The target was the ribonuclease VapC from an Acidobacteriota bacterium.

Target sequence: MQLPSYVVDTSVAVKWYLQRDEANVKEAFRLLDDFRNRRCVLRAPELLLFEVANALASSRIEPSDLLEALDHLRSMEIELEAVRWQTLTKAVEIAHACGATVYDSYFLSLALETNSILVTADRAFLRRARGYSGITSLESLRLSS

Starting binder sequence: FEEYLEEAENEGLTYEELLQILFDFIDAADEFYKTGEYDDDDEEYFNHLFLKIFNIVVIKMKE

All structures and outcomes were computed rather than measured, with each effect judged by comparing predicted interfaces.

## Variant 1: K52R

K52R, in the binder's third helix, had a large positive predicted effect and became the running best. The starting design had no reliable placement on the target, whereas the new Arg52 formed salt bridges with target Asp65 and Glu68. Arginine's broad guanidinium group may span two carboxylates more readily than lysine's single amine.

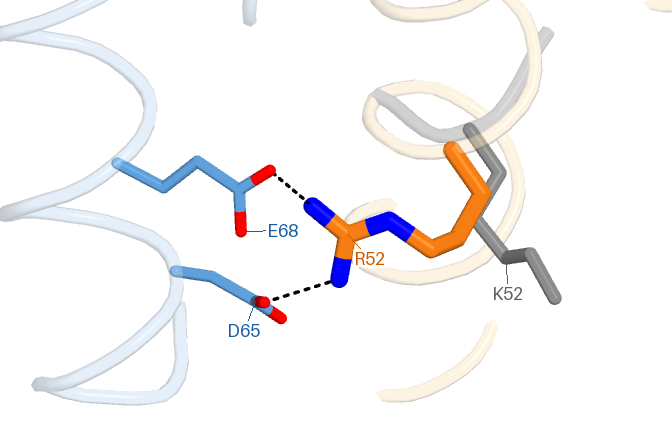
K52R near target Asp65 and Glu68, with the old side chain gray, the new one orange and target residues blue. Here and below, any dashes link polar atoms that lie close in one sampled model; the description keeps to bonds found in a majority of the models.

## Variant 2: F23Y and N55Q

Together, F23Y and N55Q scored far below the running best and were dropped. Binder Phe23, in the second helix, had rested against target Lys26, Phe29 and Arg30, while Asn55, in the third, had hydrogen-bonded to target Glu68. The variant could not be placed with confidence, and either the added hydroxyl or the longer amide might have been responsible.

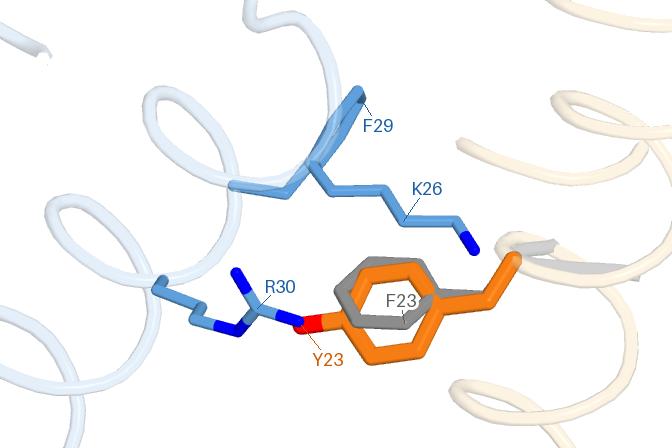
F23Y with target Lys26, Phe29 and Arg30.

## Variant 3: L19F

L19F was predicted to boost binding and was carried forward. In the binder's second helix, Leu19 had only grazed target Asp33. Phenylalanine packed against both Asp33 and Phe29, suggesting that the larger ring reached surface that leucine had left uncovered.

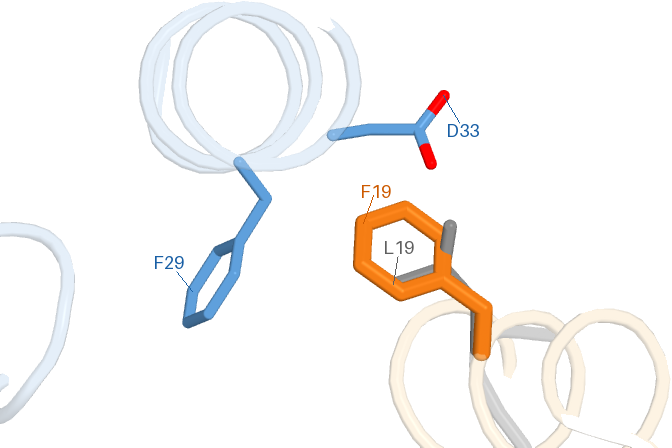
L19F with target Phe29 and Asp33.

## Variant 4: E43V and F54H

The combination of E43V and F54H, both in the third helix, was computed to be strongly unfavorable. Valine still touched target Arg20 and Arg60 but lacked glutamate's salt bridge to Arg20. Binder Phe54 had nestled among target Trp16, Tyr17, Phe29, Leu32 and Met76; histidine packed only against Tyr17 and Phe29, and hydrogen-bonded to the Trp16 backbone. This variant alone could not apportion the loss.

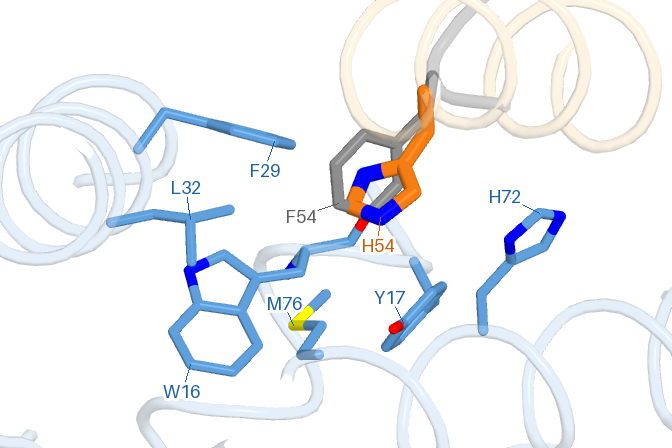
F54H with target Trp16, Tyr17, Phe29, Leu32, His72 and Met76.

## Variant 5: F54H

On its own, F54H was predicted to diminish binding sharply. Histidine again kept target Tyr17 and Phe29 while giving up packing with Trp16, Leu32 and Met76. Binder Phe50 picked up Trp16 and Leu18, without rescuing the design. A smaller, more polar ring seemed a poor match for this hydrophobic pocket.

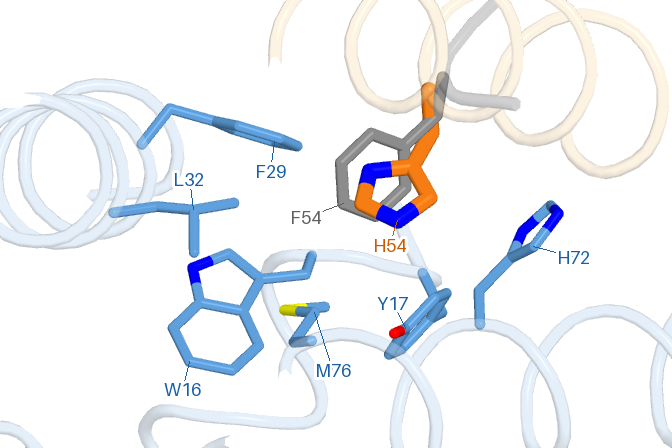
F54H with target Trp16, Tyr17, Phe29, Leu32, His72 and Met76.

## Variant 6: L51F

The predicted effect of L51F was strongly negative. Leu51, in the binder's third helix, had fitted against target Tyr17, Asp65, Glu68 and Ala69. Phenylalanine traded Glu68 for Ile61, and binder Phe54 lost touch with target Trp16. The extra bulk may have disturbed the neighboring packing.

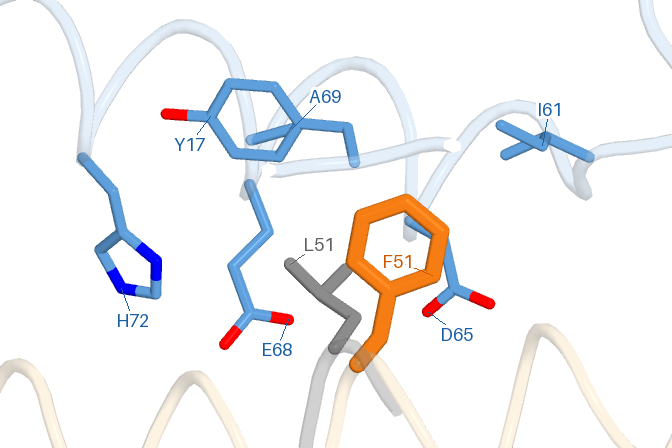
L51F with target Tyr17, Ile61, Asp65, Glu68, Ala69 and His72.

## Variant 7: N55I

N55I scored far below the running best, in which binder Asn55 hydrogen-bonded to target His72. Isoleucine could only pack against His72 and Glu68, and binder Leu51 lost its own contact with Glu68. A short polar side chain appeared better suited to these polar neighbors.

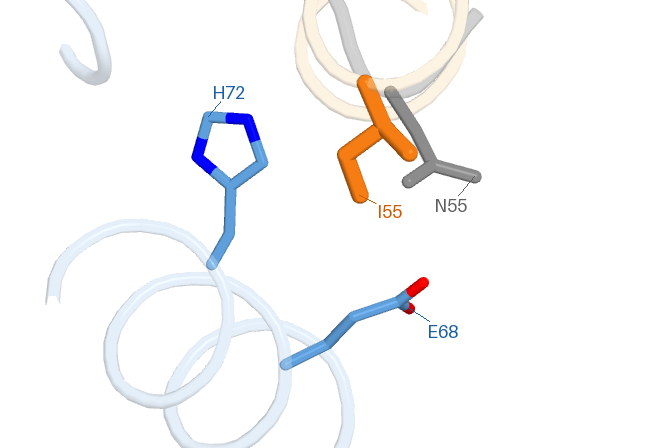
N55I with target Glu68 and His72.

## Variant 8: E44Y

E44Y had essentially no predicted effect and was not kept. In the binder's third helix, both side chains lay against the target loop of Arg60, Ile61 and Glu62. Tyrosine removed a like-charge pairing with Glu62, but any repulsion there apparently mattered little.

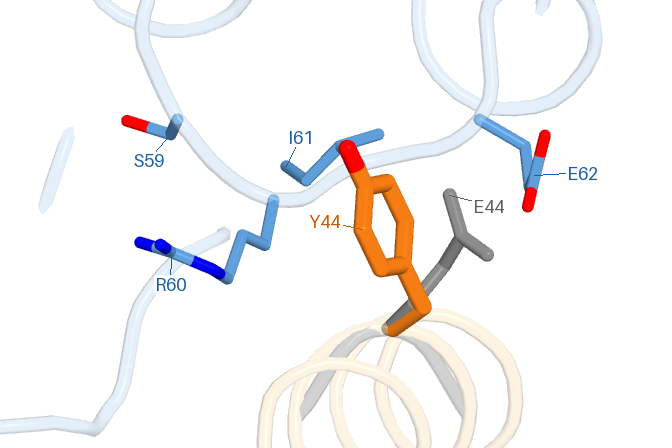
E44Y with target Ser59, Arg60, Ile61 and Glu62.

## Variant 9: A29V and V58Y

A29V with V58Y was computed to be favorable, and the pair joined the running best. In the second helix, valine reached target Gln19, where alanine had made no lasting contact. In the third, Val58 had touched only target His72; tyrosine added Met76 and a hydrogen bond to the Ser75 backbone. Binder Ile26 also gained a backbone hydrogen bond with Gln19, and Phe50 met target Trp16 and Leu18. Either mutation, or both, could have supplied the gain.

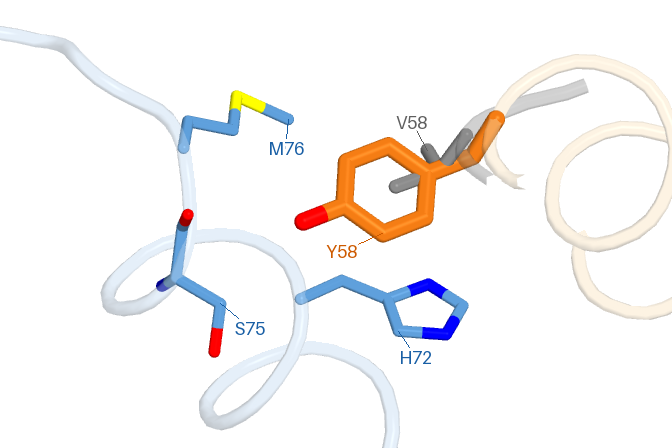
V58Y with target His72, Ser75 and Met76.

## Variant 10: F50L and Y58D

Pairing F50L with Y58D, both in the third helix, gave a negative predicted effect. Binder Phe50 had covered target Trp16, Tyr17, Leu18, Gln19 and Phe29, of which leucine retained Tyr17 and Phe29. Aspartate exchanged tyrosine's contacts for a salt bridge to target Arg36 and a hydrogen bond to His72, while binder Met61 lost its links to Leu32 and Arg36. The new polar bonds seemingly failed to offset the lost packing.

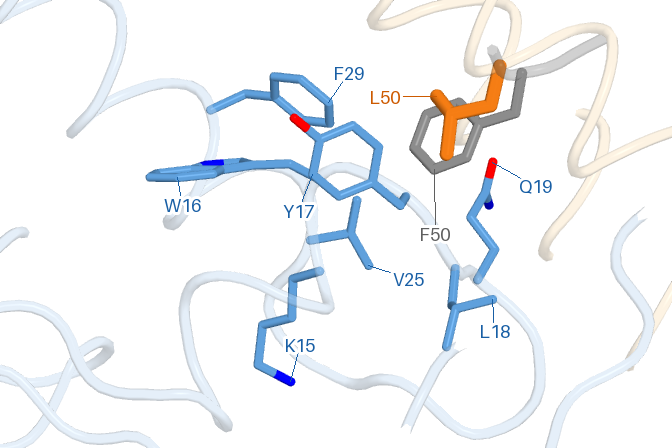
F50L with target Lys15, Trp16, Tyr17, Leu18, Gln19, Val25 and Phe29.

## Variant 11: E43Q

E43Q was predicted to diminish binding greatly. Glutamine still lay against target Arg20 and Arg60, but a neutral hydrogen bond replaced the salt bridge to Arg20. Binder Glu44 also slipped off Arg60, and Phe50 off target Leu18. Since glutamine nearly matches glutamate in shape, the negative charge probably mattered beside these arginines.

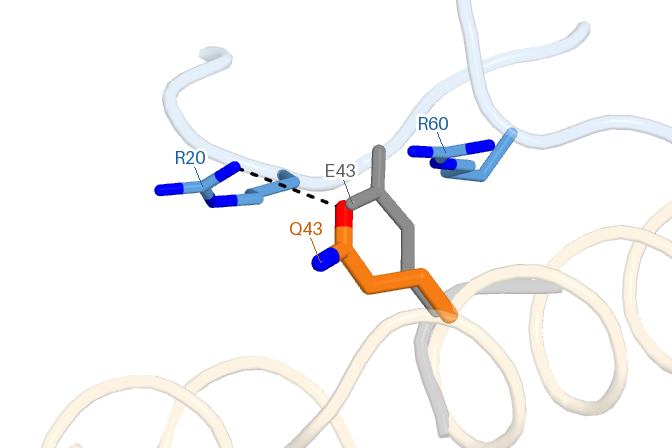
E43Q with target Arg20 and Arg60.

## Variant 12: I26H

I26H, in the binder's second helix, scored below the running best. Isoleucine had packed against target Val25, Lys26 and Phe29, with a backbone hydrogen bond to Gln19. Histidine also hydrogen-bonded to Gln19 but packed only against Val25. Although binder Asn47 and Asn55 gained hydrogen bonds, the thinner hydrophobic packing likely counted for more.

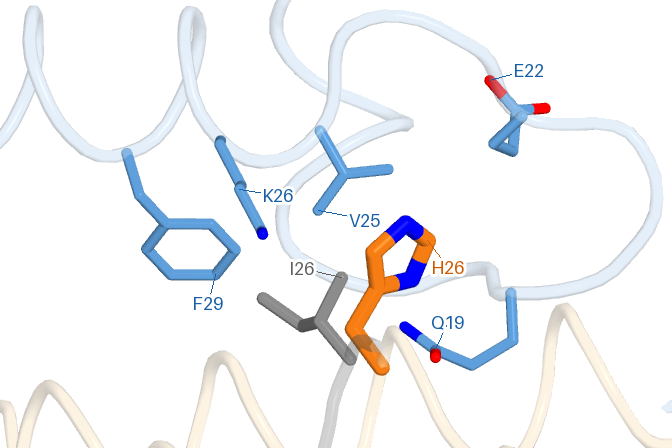
I26H with target Gln19, Glu22, Val25, Lys26 and Phe29.

## Variant 13: L22A

The mutation L22A was computed to be highly unfavorable. Leu22, in the binder's second helix, had leaned on target Phe29, which alanine no longer reliably reached. Farther away, binder Arg52 lost its salt bridge to target Glu68, hinting that this leucine helped seat the binder as a whole.

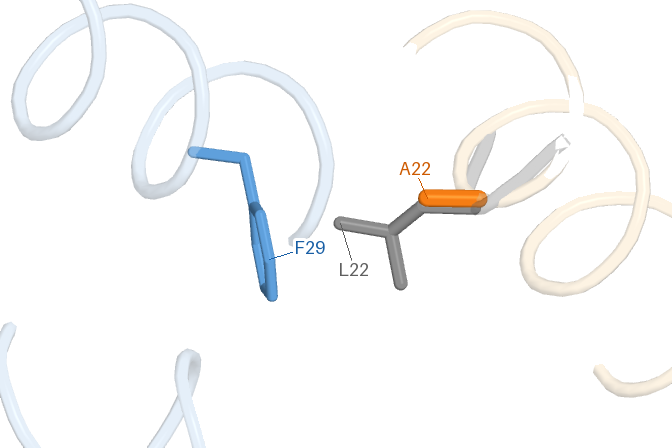
L22A with target Phe29.

## Variant 14: D27N

A large negative effect was predicted for D27N. In the binder's second helix, Asp27 had formed a salt bridge with target Lys26, and asparagine reduced this to a hydrogen bond. With size almost unchanged, the missing charge was the likeliest cause.

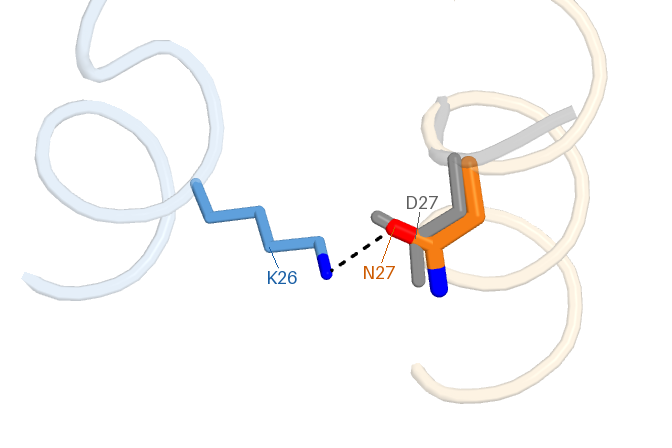
D27N with target Lys26.

## Variant 15: E43K

E43K was predicted to diminish binding. Lysine placed a positive charge beside target Arg20, forfeiting the salt bridge and the contact with Arg60, and binder Tyr38 lost its packing against Arg20. This again pointed to a preference for an acidic residue. Charge alone could not explain why lysine cost less than glutamine, though new hydrogen bonds from binder Asp30 and Asn47 may have softened the loss.

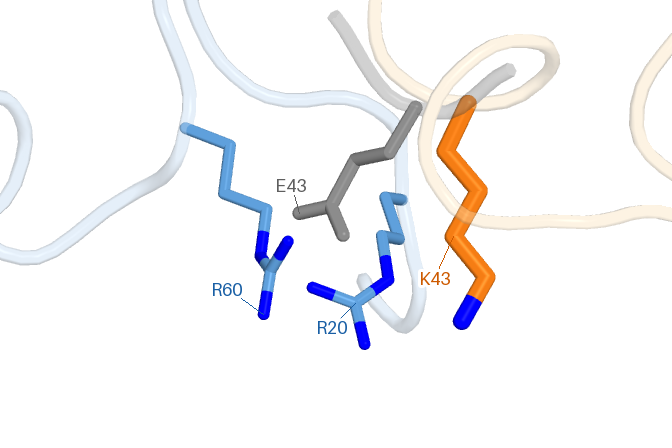
E43K with target Arg20 and Arg60.

## Variant 16: E43S and F50A

The variant carrying E43S and F50A scored far below the running best. Serine touched target Arg60 but not Arg20, and alanine kept only Gln19 from the broad patch that binder Phe50 had covered. A salt bridge and aromatic packing disappeared together, so their separate costs remained unknown.

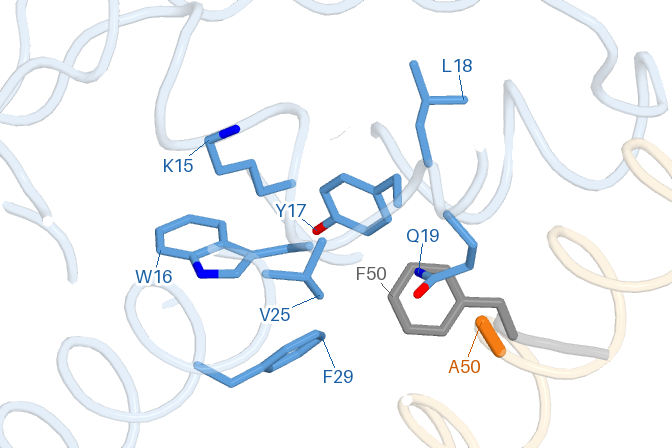
F50A with target Lys15, Trp16, Tyr17, Leu18, Gln19, Val25 and Phe29.

## Variant 17: D27E and Y58F

D27E and Y58F were jointly computed to be unfavorable. Glutamate preserved the salt bridge to target Lys26 and added packing against it. Phenylalanine lay against target His72, Ser75 and Met76 but could not hydrogen-bond to the Ser75 backbone. The missing hydroxyl was a plausible cause, although the longer acidic side chain could also have contributed.

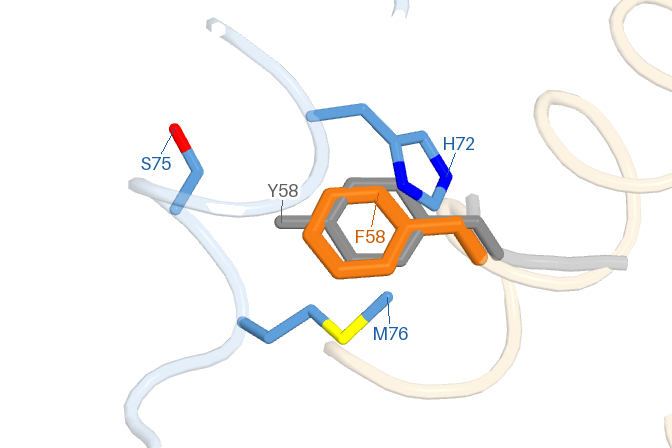
Y58F with target His72, Ser75 and Met76.

## Variant 18: L22I

For L22I, the predicted effect was strongly negative. Isoleucine touched target Phe29 just as leucine had, yet binder Ile26, Val29 and Tyr33 all lost contacts with target Gln19. Branching closer to the backbone may have shifted the second helix. Taken with L22A, this suggested that leucine's particular shape mattered.

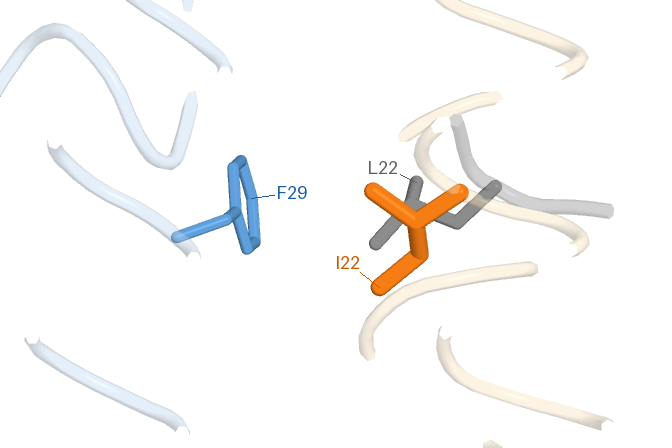
L22I with target Phe29.

## Variant 19: Y38Q

Y38Q scored about level with the running best and was not adopted. Tyr38, in a binder loop, had both packed against and hydrogen-bonded to target Arg20. Glutamine kept only the packing, so that hydrogen bond appeared dispensable.

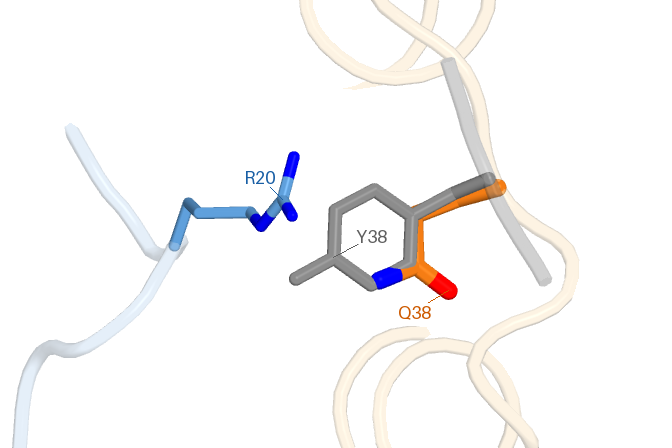
Y38Q with target Arg20.

## What the predictions favored

The best design overall was variant 9, carrying L19F, A29V, K52R and V58Y. It scored far above the start and had a confidently predicted interface.

Final binder sequence: FEEYLEEAENEGLTYEELFQILFDFIDAVDEFYKTGEYDDDDEEYFNHLFLRIFNIVYIKMKE

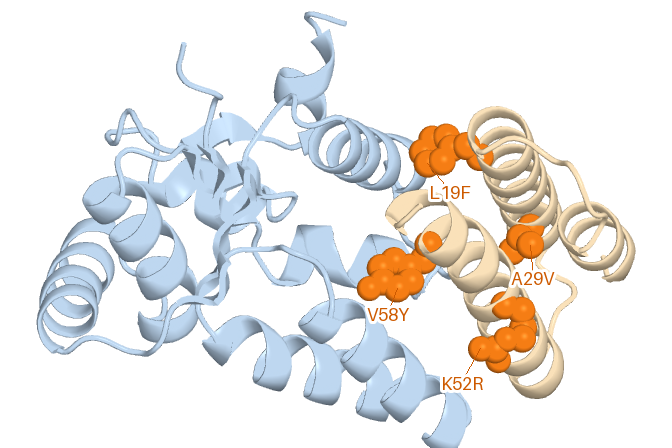
The final complex, with the target pale blue, the binder pale orange and side chains that differ from the start as orange spheres.

The predictions favored a hydrophobic center on the binder's second and third helices. Phe54 and Phe50 covered the patch around target Trp16, Tyr17 and Phe29, with Leu51 alongside, while binder Phe19, Leu22, Phe23 and Ile26 also gathered around Phe29. Binder Val29 at target Gln19 and Tyr58 near His72, Ser75 and Met76 were favorable as a pair.

Around that center, the models preferred complementary charges: binder Arg52 facing target Asp65 and Glu68, Glu43 facing Arg20, and Asp27 facing Lys26. A short polar residue, Asn55, suited target His72. Binder positions 38 and 44 each tolerated the one replacement tried.

The changes to avoid, by these predictions, were removing the negative charge at binder position 27 or 43, placing histidine at 26 or 54, enlarging Leu51, making Asn55 hydrophobic, and shortening or reshaping Leu22. Shrinking Phe50 was also disfavored, though it was tested only alongside other mutations.